Target, a VapC family toxin from a Chloroflexia bacterium: MIRTYLDSGVLIAGSRGTPAAVRSVFDLVPDPGRELVSSAFVRLEVLPKAVHHRRLGEVEFYRWVFARVVAWASLDAALVERAEREALDHGLSATDALHVASAIALGAAELVTTERPTKPIHRATGVAVVAL
Starting binder, a nanobody: QVQLQESGGGLVQAGGSLRLSCAASGITLSNNDVAWYRQTPGKQRERIAIILTGGIIKYVDSVKGRFTISRDDAKNTMYLQMNSLIPEDTAVYYCNLMKLYDFGSEHFWGRGTQVTVSS

Here is the predicted structure of the unmutated complex.
């Protein structure tokens, strides 16, 4: 089975993106050939805002995904230090660097993103970055 | 306390059918994800069919159209109907229950049942 990390944009696209994006996410999450991994950063990025604005369908979707995550990266000093190195090495934004560092720390075989292949997150080399 | 017990394995000729059962005790199948895995010697277990809570069913390509996973909630039992069997389906088959928490899950396994498909 392939360890798969989904960035926050993928989760958001699965909750309220285009019909094609929603379909892609609903093919990924239940895929018997994959196991999902995630991070405290993804949880922080998507869940509190949806709860605060009472977007119940969105909250149910995130919880549905999160219940099926088999391993979680903590948002701690070590993760931040790895993210800083990824940002330095590849010219990544803080957000992209945190996703990349989390995926690498979890031993993910792939990091799925909504970012087009020309965007900086695809410069990362420690994990295979795949456009949705 | 939690126990999963497979049954229905055995020897069958290519082209034949088998129905595997997995009876659960100490836990309710209906509120959890349930799956069938199989393992051949020297390889990792592979998940071949899954029922998620809410009823989504998925198969790997190698069994799609030939195998059917189902669940009988009244009997707390999961099934795998295996049709059009080929020698490559020879494996130990395991039932699996994934107990869901808010941020993760716990896996429970049966002991496995041998399926052997002869040419």

Residues are numbered sequentially along each chain as shown. Every structure and every verdict on binding below was computed; none of it was measured in a laboratory.

The modelled site on the toxin mixes greasy and positively charged surface. One side offers Met1, Pro30, Pro32 and the backbone around Asp31; the other offers helix residues Arg43, Leu47, Phe66, Ala67 and Arg68, with Val69, Val70 and Trp72 in the loop beyond.

The starting nanobody covers the proline side with CDR2 and framework residues. Its Leu52, Ile56 and Lys58 rest on Pro30, Lys58 also forms a salt bridge with Asp27, and Arg47 hydrogen-bonds to the target's backbone. Binder Asp33 pairs with target Arg68, which also takes a hydrogen bond from Thr53. In CDR3, Leu100 sits against Ala67 and Arg68, while Phe103 fills a pocket lined by Arg43, Leu47, Phe66 and Trp72.

Each mutant below was compared with the template, meaning the best design up to that point.

### H107Q, near the end of CDR3

Against the target, H107Q was predicted to make for a better binder, and it became the new template. His107 had no lasting contact with the toxin, and neither did Gln107. The change swapped an aromatic ring for a flexible, neutral amide, but the contacts don't show why that helped.

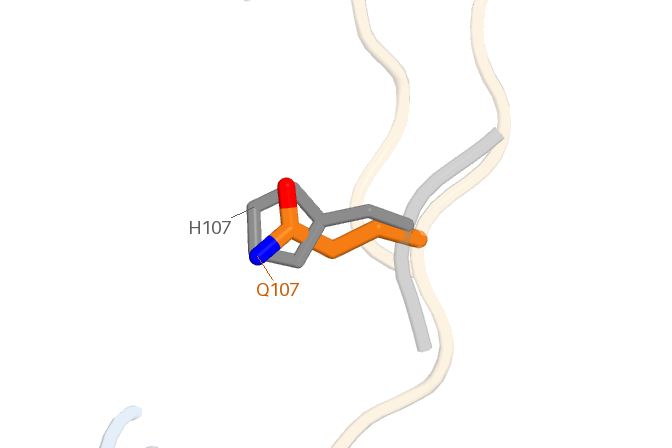
Close-up of H107Q, with the old side chain in gray and the new one in orange; no target residue (these are blue in the close-ups) is near enough to be drawn. The close-ups each come from a single predicted structure, whose polar contacts are dashed; a bond that most other predictions lack is treated as absent in the text.

### M98R, at the start of CDR3

Predicted binding strength for the M98R mutant was far lower than for the template, which stayed in place. Met98 had no steady partner on the toxin, yet with Arg98 the model could no longer settle on a trustworthy arrangement of the two proteins. A likely reason is that a charged side chain suits this spot poorly where a greasy one had been.

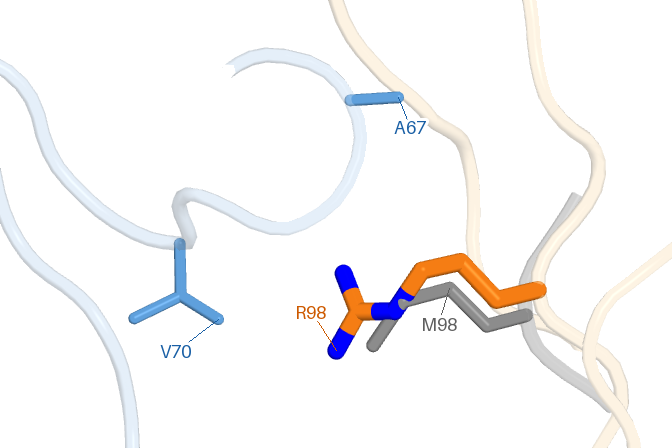
Close-up of M98R, with target residues Ala67 and Val70.

### L100P, in the middle of CDR3

When L100P was introduced into the template, predicted binding to the target declined sharply, so the change was dropped. Leu100 had been resting against target residues Ala67 and Arg68. With Pro100, no reliable complex was predicted. Proline is smaller than leucine and makes the backbone more rigid, so the loop may no longer have held its shape.

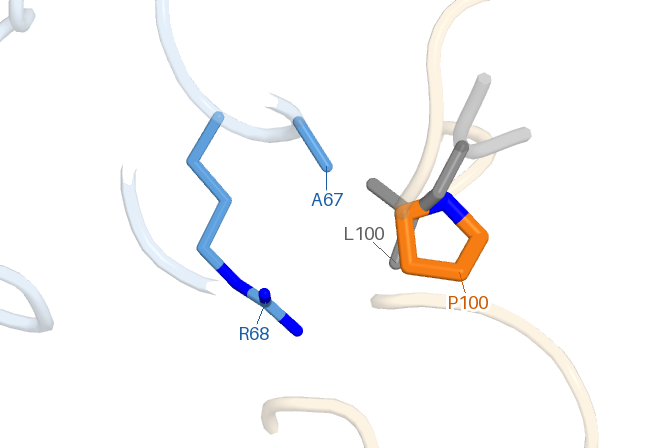
Close-up of L100P, the mutant laid onto the earlier design's pose, with target residues Ala67 and Arg68.

### F103Y, toward the tip of CDR3

Edited by F103Y, the binder was expected to hold the target less strongly, and the template was kept. Phe103 had filled the pocket formed by Arg43, Leu47, Phe66 and Trp72. Tyr103 kept its hold on Arg43 and Phe66 but lost Leu47 and Trp72. The ring was still there, so the added polar hydroxyl was probably unwelcome in a largely greasy pocket.

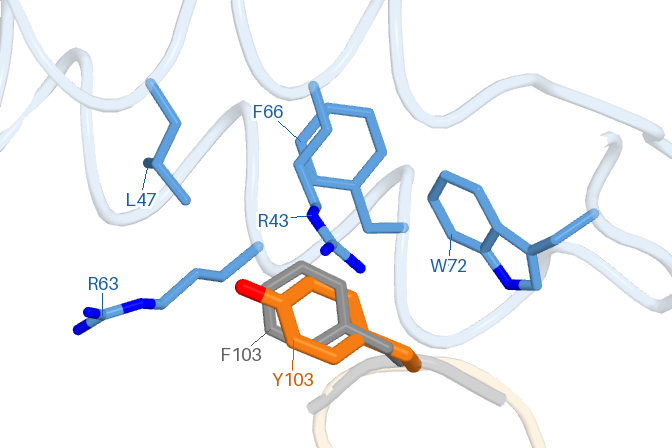
Close-up of F103Y, with target residues Arg43, Leu47, Arg63, Phe66 and Trp72.

### T53I, in CDR2

Taken alone, the T53I mutant was predicted to bind the target far less tightly than the template, which went forward unchanged. Thr53 had made a hydrogen bond to the toxin's Arg68. With Ile53, the predicted complex lost its definition. Isoleucine is bulkier and wholly nonpolar, and that extra greasy bulk beside a charged arginine may be what the site could not absorb.

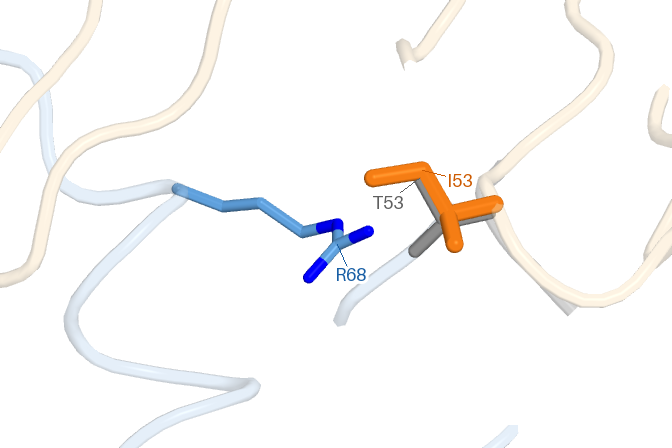
Close-up of T53I, with target residue Arg68.

### K58R, at the end of CDR2

Against the target, K58R was predicted to make for a better binder, and it was carried forward. Lys58 had formed a salt bridge with the toxin's Asp27 while lying against Pro30 and Pro32. Arg58 kept both prolines but not the salt bridge. Arginine's larger, flatter head group may suit the proline surface better, though the listed contacts alone would not have forecast a gain.

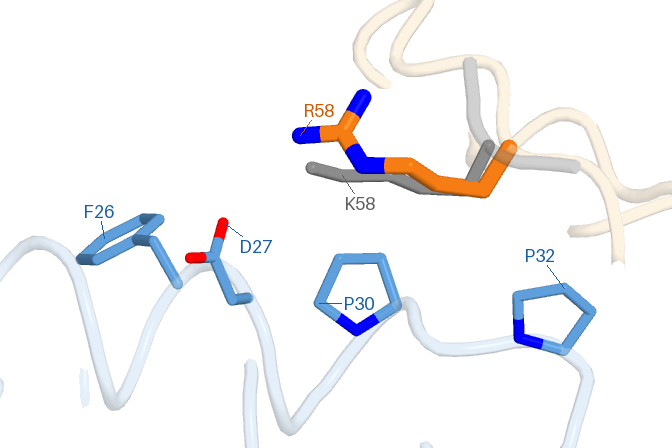
Close-up of K58R, with target residues Phe26, Asp27, Pro30 and Pro32.

### S105F, late in CDR3

Predicted binding strength for the S105F mutant was far lower than for the template, so the change was not kept. Ser105 had only brushed against target residues Ala67, Val69 and Val70. Phe105 left the model without a dependable pose. The neighbors look greasy enough for an aromatic ring, but phenylalanine is much larger than serine, and there was probably no room for it.

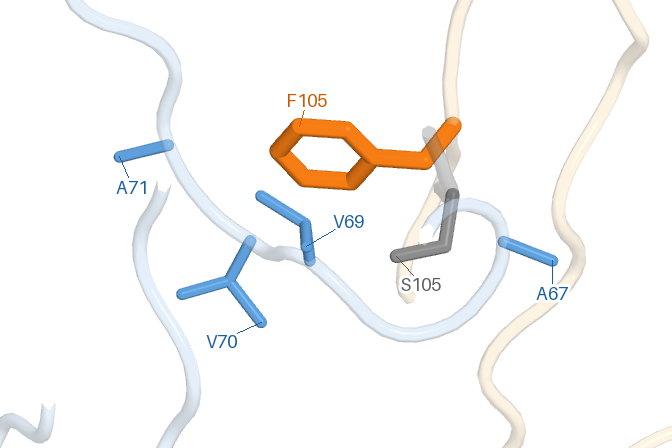
Close-up of S105F, the mutant laid onto the earlier design's pose, with target residues Ala67, Val69, Val70 and Ala71.

### M98Q, at the start of CDR3

When M98Q was introduced into the template, predicted binding declined sharply, and the template stood. Both Met98 and Gln98 touched target residues Arg68 and Val70 only lightly. Elsewhere, the binder's Arg47 lost its hydrogen bond to the backbone of Asp31. Glutamine is about as long as methionine but polar, so the loss of greasy character is the likelier culprit. As with M98R, the cost was much larger than the direct contacts suggest.

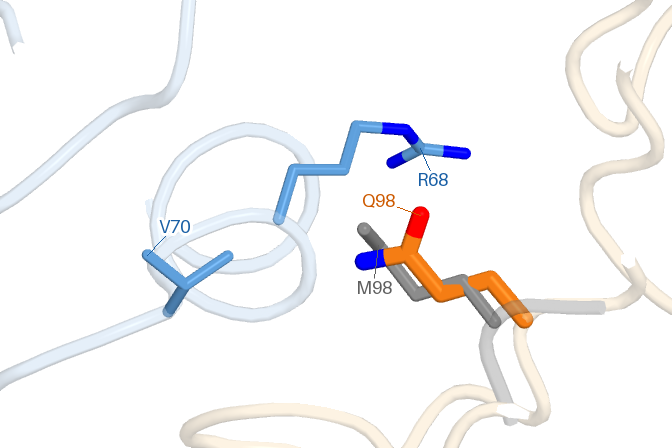
Close-up of M98Q, with target residues Arg68 and Val70.

### Y59Q, just after CDR2's Arg58

Edited by Y59Q, the binder was expected to hold the target about as strongly as before, so the template did not change. Tyr59 had grazed Pro32 on the toxin, and Gln59 did the same. An aromatic ring gave way to a polar amide with little effect, which suggests this position sits at the margin of the interface.

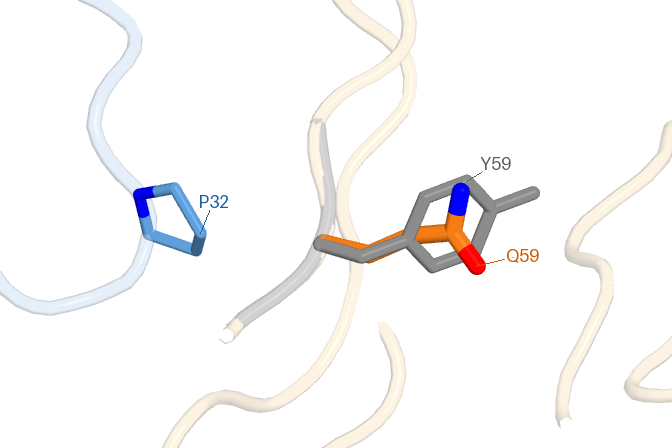
Close-up of Y59Q, with target residue Pro32.

### S105N, late in CDR3

Taken alone, the S105N mutant was predicted to bind the target more tightly than the template, and it took over that role. Ser105 had made only glancing contact with Ala67, Val69 and Val70. The side chain of Asn105 formed hydrogen bonds to the toxin's backbone at Ala67 and Val69. Asparagine is polar and a little longer than serine, which probably let it reach them, without the bulk of phenylalanine.

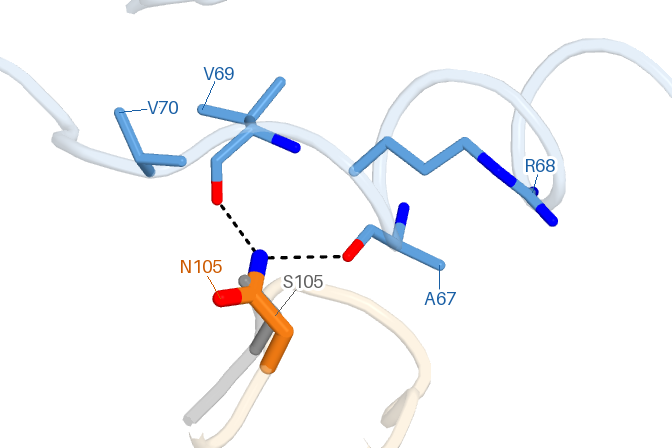
Close-up of S105N, with target residues Ala67, Arg68, Val69 and Val70.

### T53A, in CDR2

Against the target, T53A was predicted to make for an essentially unchanged binder, and the template was retained. Thr53's hydrogen bond to Arg68 disappeared, leaving Ala53 with a light touch on the same residue. That bond therefore seems to add little. It also makes size the better explanation for the trouble with T53I, since alanine is nonpolar too, but small.

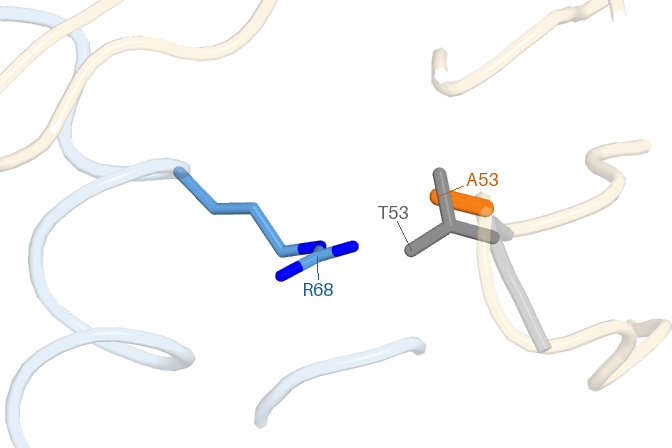
Close-up of T53A, with target residue Arg68.

### M98R again, on the newer template

Predicted binding strength for the M98R mutant was again far lower than for the template, which remained as it was. By now Met98 was resting firmly against the toxin's Arg68. Arg98 once more left no dependable pose. Putting a positive charge next to Arg68 probably adds repulsion to the loss of a greasy side chain.

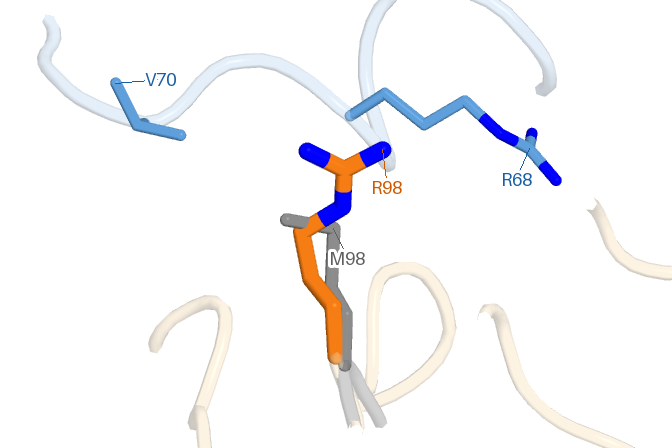
Close-up of M98R, the mutant laid onto the earlier design's pose, with target residues Arg68 and Val70.

### L52T, in CDR2

When L52T was introduced into the template, predicted binding to the target declined, and the change was set aside. Leu52 had lain across Pro30, Trp64 and Arg68. Thr52 merely skimmed Pro30 and Arg68 and lost Trp64. Binder Arg58 gained a salt bridge with Asp27, but that did not make up the difference. Threonine is shorter and more polar, so it probably covers this greasy patch poorly.

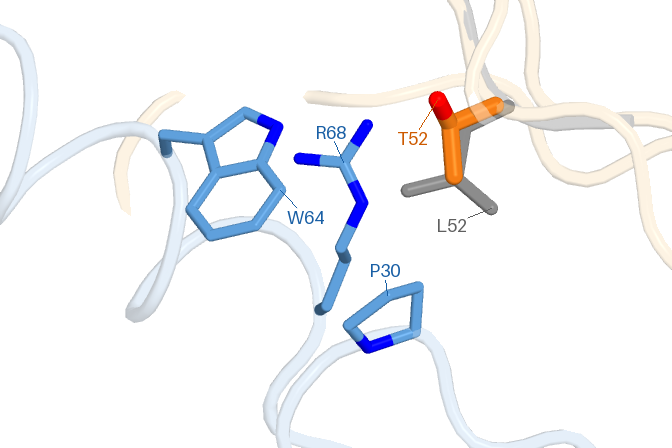
Close-up of L52T, with target residues Pro30, Trp64 and Arg68.

### F103G, toward the tip of CDR3

Edited by F103G, the binder was expected to hold the target less strongly, and the template was kept. Phe103 had filled the pocket of Arg43, Leu47, Phe66 and Trp72, and its backbone had hydrogen-bonded to Trp72. Gly103 only grazed Trp72, and the neighboring Gly104 lost its backbone hydrogen bond with Phe66. With no side chain, glycine most likely left the pocket empty.

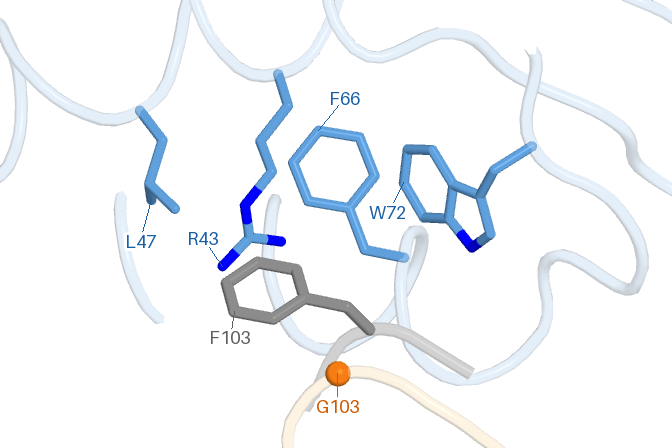
Close-up of F103G, with target residues Arg43, Leu47, Phe66 and Trp72.

### L52M, in CDR2

Taken alone, the L52M mutant was predicted to bind the target about as tightly as the template, which was left alone. Met52 rested on Pro30, Trp64 and Arg68, just as Leu52 had. Arg47's hydrogen bond to the backbone of Asp31 was lost, with no clear penalty. Methionine is similar to leucine in size and greasiness, which probably explains the even result.

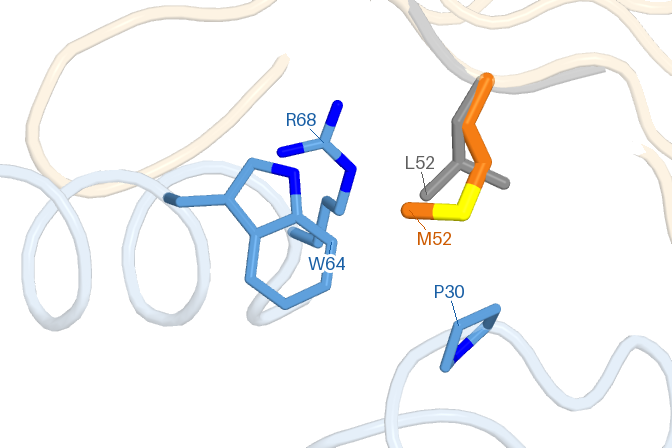
Close-up of L52M, with target residues Pro30, Trp64 and Arg68.

### R58V, at the end of CDR2

Against the target, R58V was predicted to make for a far worse binder, and the template held. Arg58 had been lying against Pro30 and Pro32. With Val58, no convincing complex was predicted. Valine is greasy but short and uncharged, so it probably cannot cover the prolines as a long, positively charged side chain does.

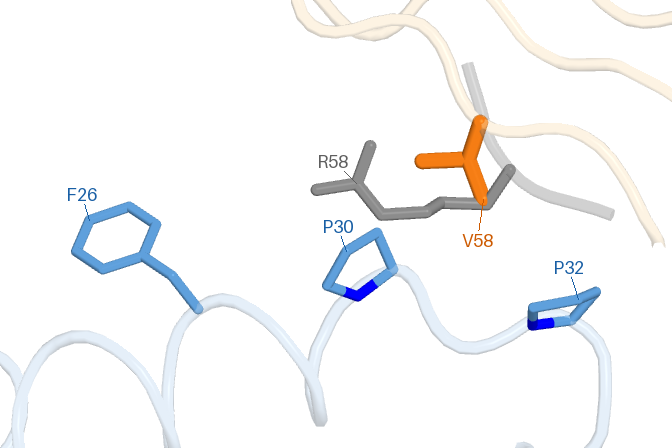
Close-up of R58V, with target residues Phe26, Pro30 and Pro32.

### The final design

The best design overall carries H107Q, K58R and S105N, and is predicted to bind far better than the starting nanobody: QVQLQESGGGLVQAGGSLRLSCAASGITLSNNDVAWYRQTPGKQRERIAIILTGGIIRYVDSVKGRFTISRDDAKNTMYLQMNSLIPEDTAVYYCNLMKLYDFGNEQFWGRGTQVTVSS

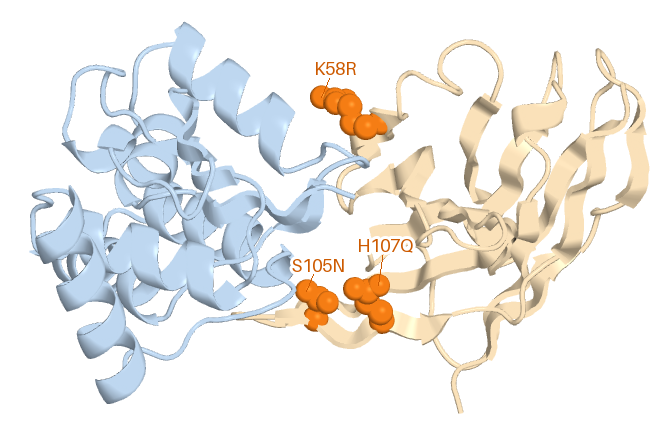
The whole final complex, with the target in pale blue, the binder in pale orange and the side chains that differ from the start as orange spheres.

### What this target wants from a binder

The predictions favor a greasy, well-filled CDR3. Position 103 wants phenylalanine for the pocket around Phe66 and Trp72; a hydroxyl or an empty space there both cost binding. Position 100 favors leucine over proline, the only alternative tried. Position 98 wants methionine, since both polar replacements did great harm, though the contacts only partly explain why.

Position 105 favors a modest polar side chain that can reach the backbone of Ala67 and Val69, and not a large aromatic one.

In CDR2, position 52 needs a greasy side chain of leucine's or methionine's size over Pro30, Trp64 and Arg68. Position 58 needs a long, positive one over the prolines, with arginine preferred to lysine; the salt bridge with Asp27 does not track with better predicted binding. Position 53 accepts threonine or alanine but not bulky isoleucine.

Position 59 tolerated its one change. Glutamine at 107 is favored for reasons the contacts don't reveal. Above all, the predictions advise against putting new positive charge beside Arg68 or forcing bulk into tight spots.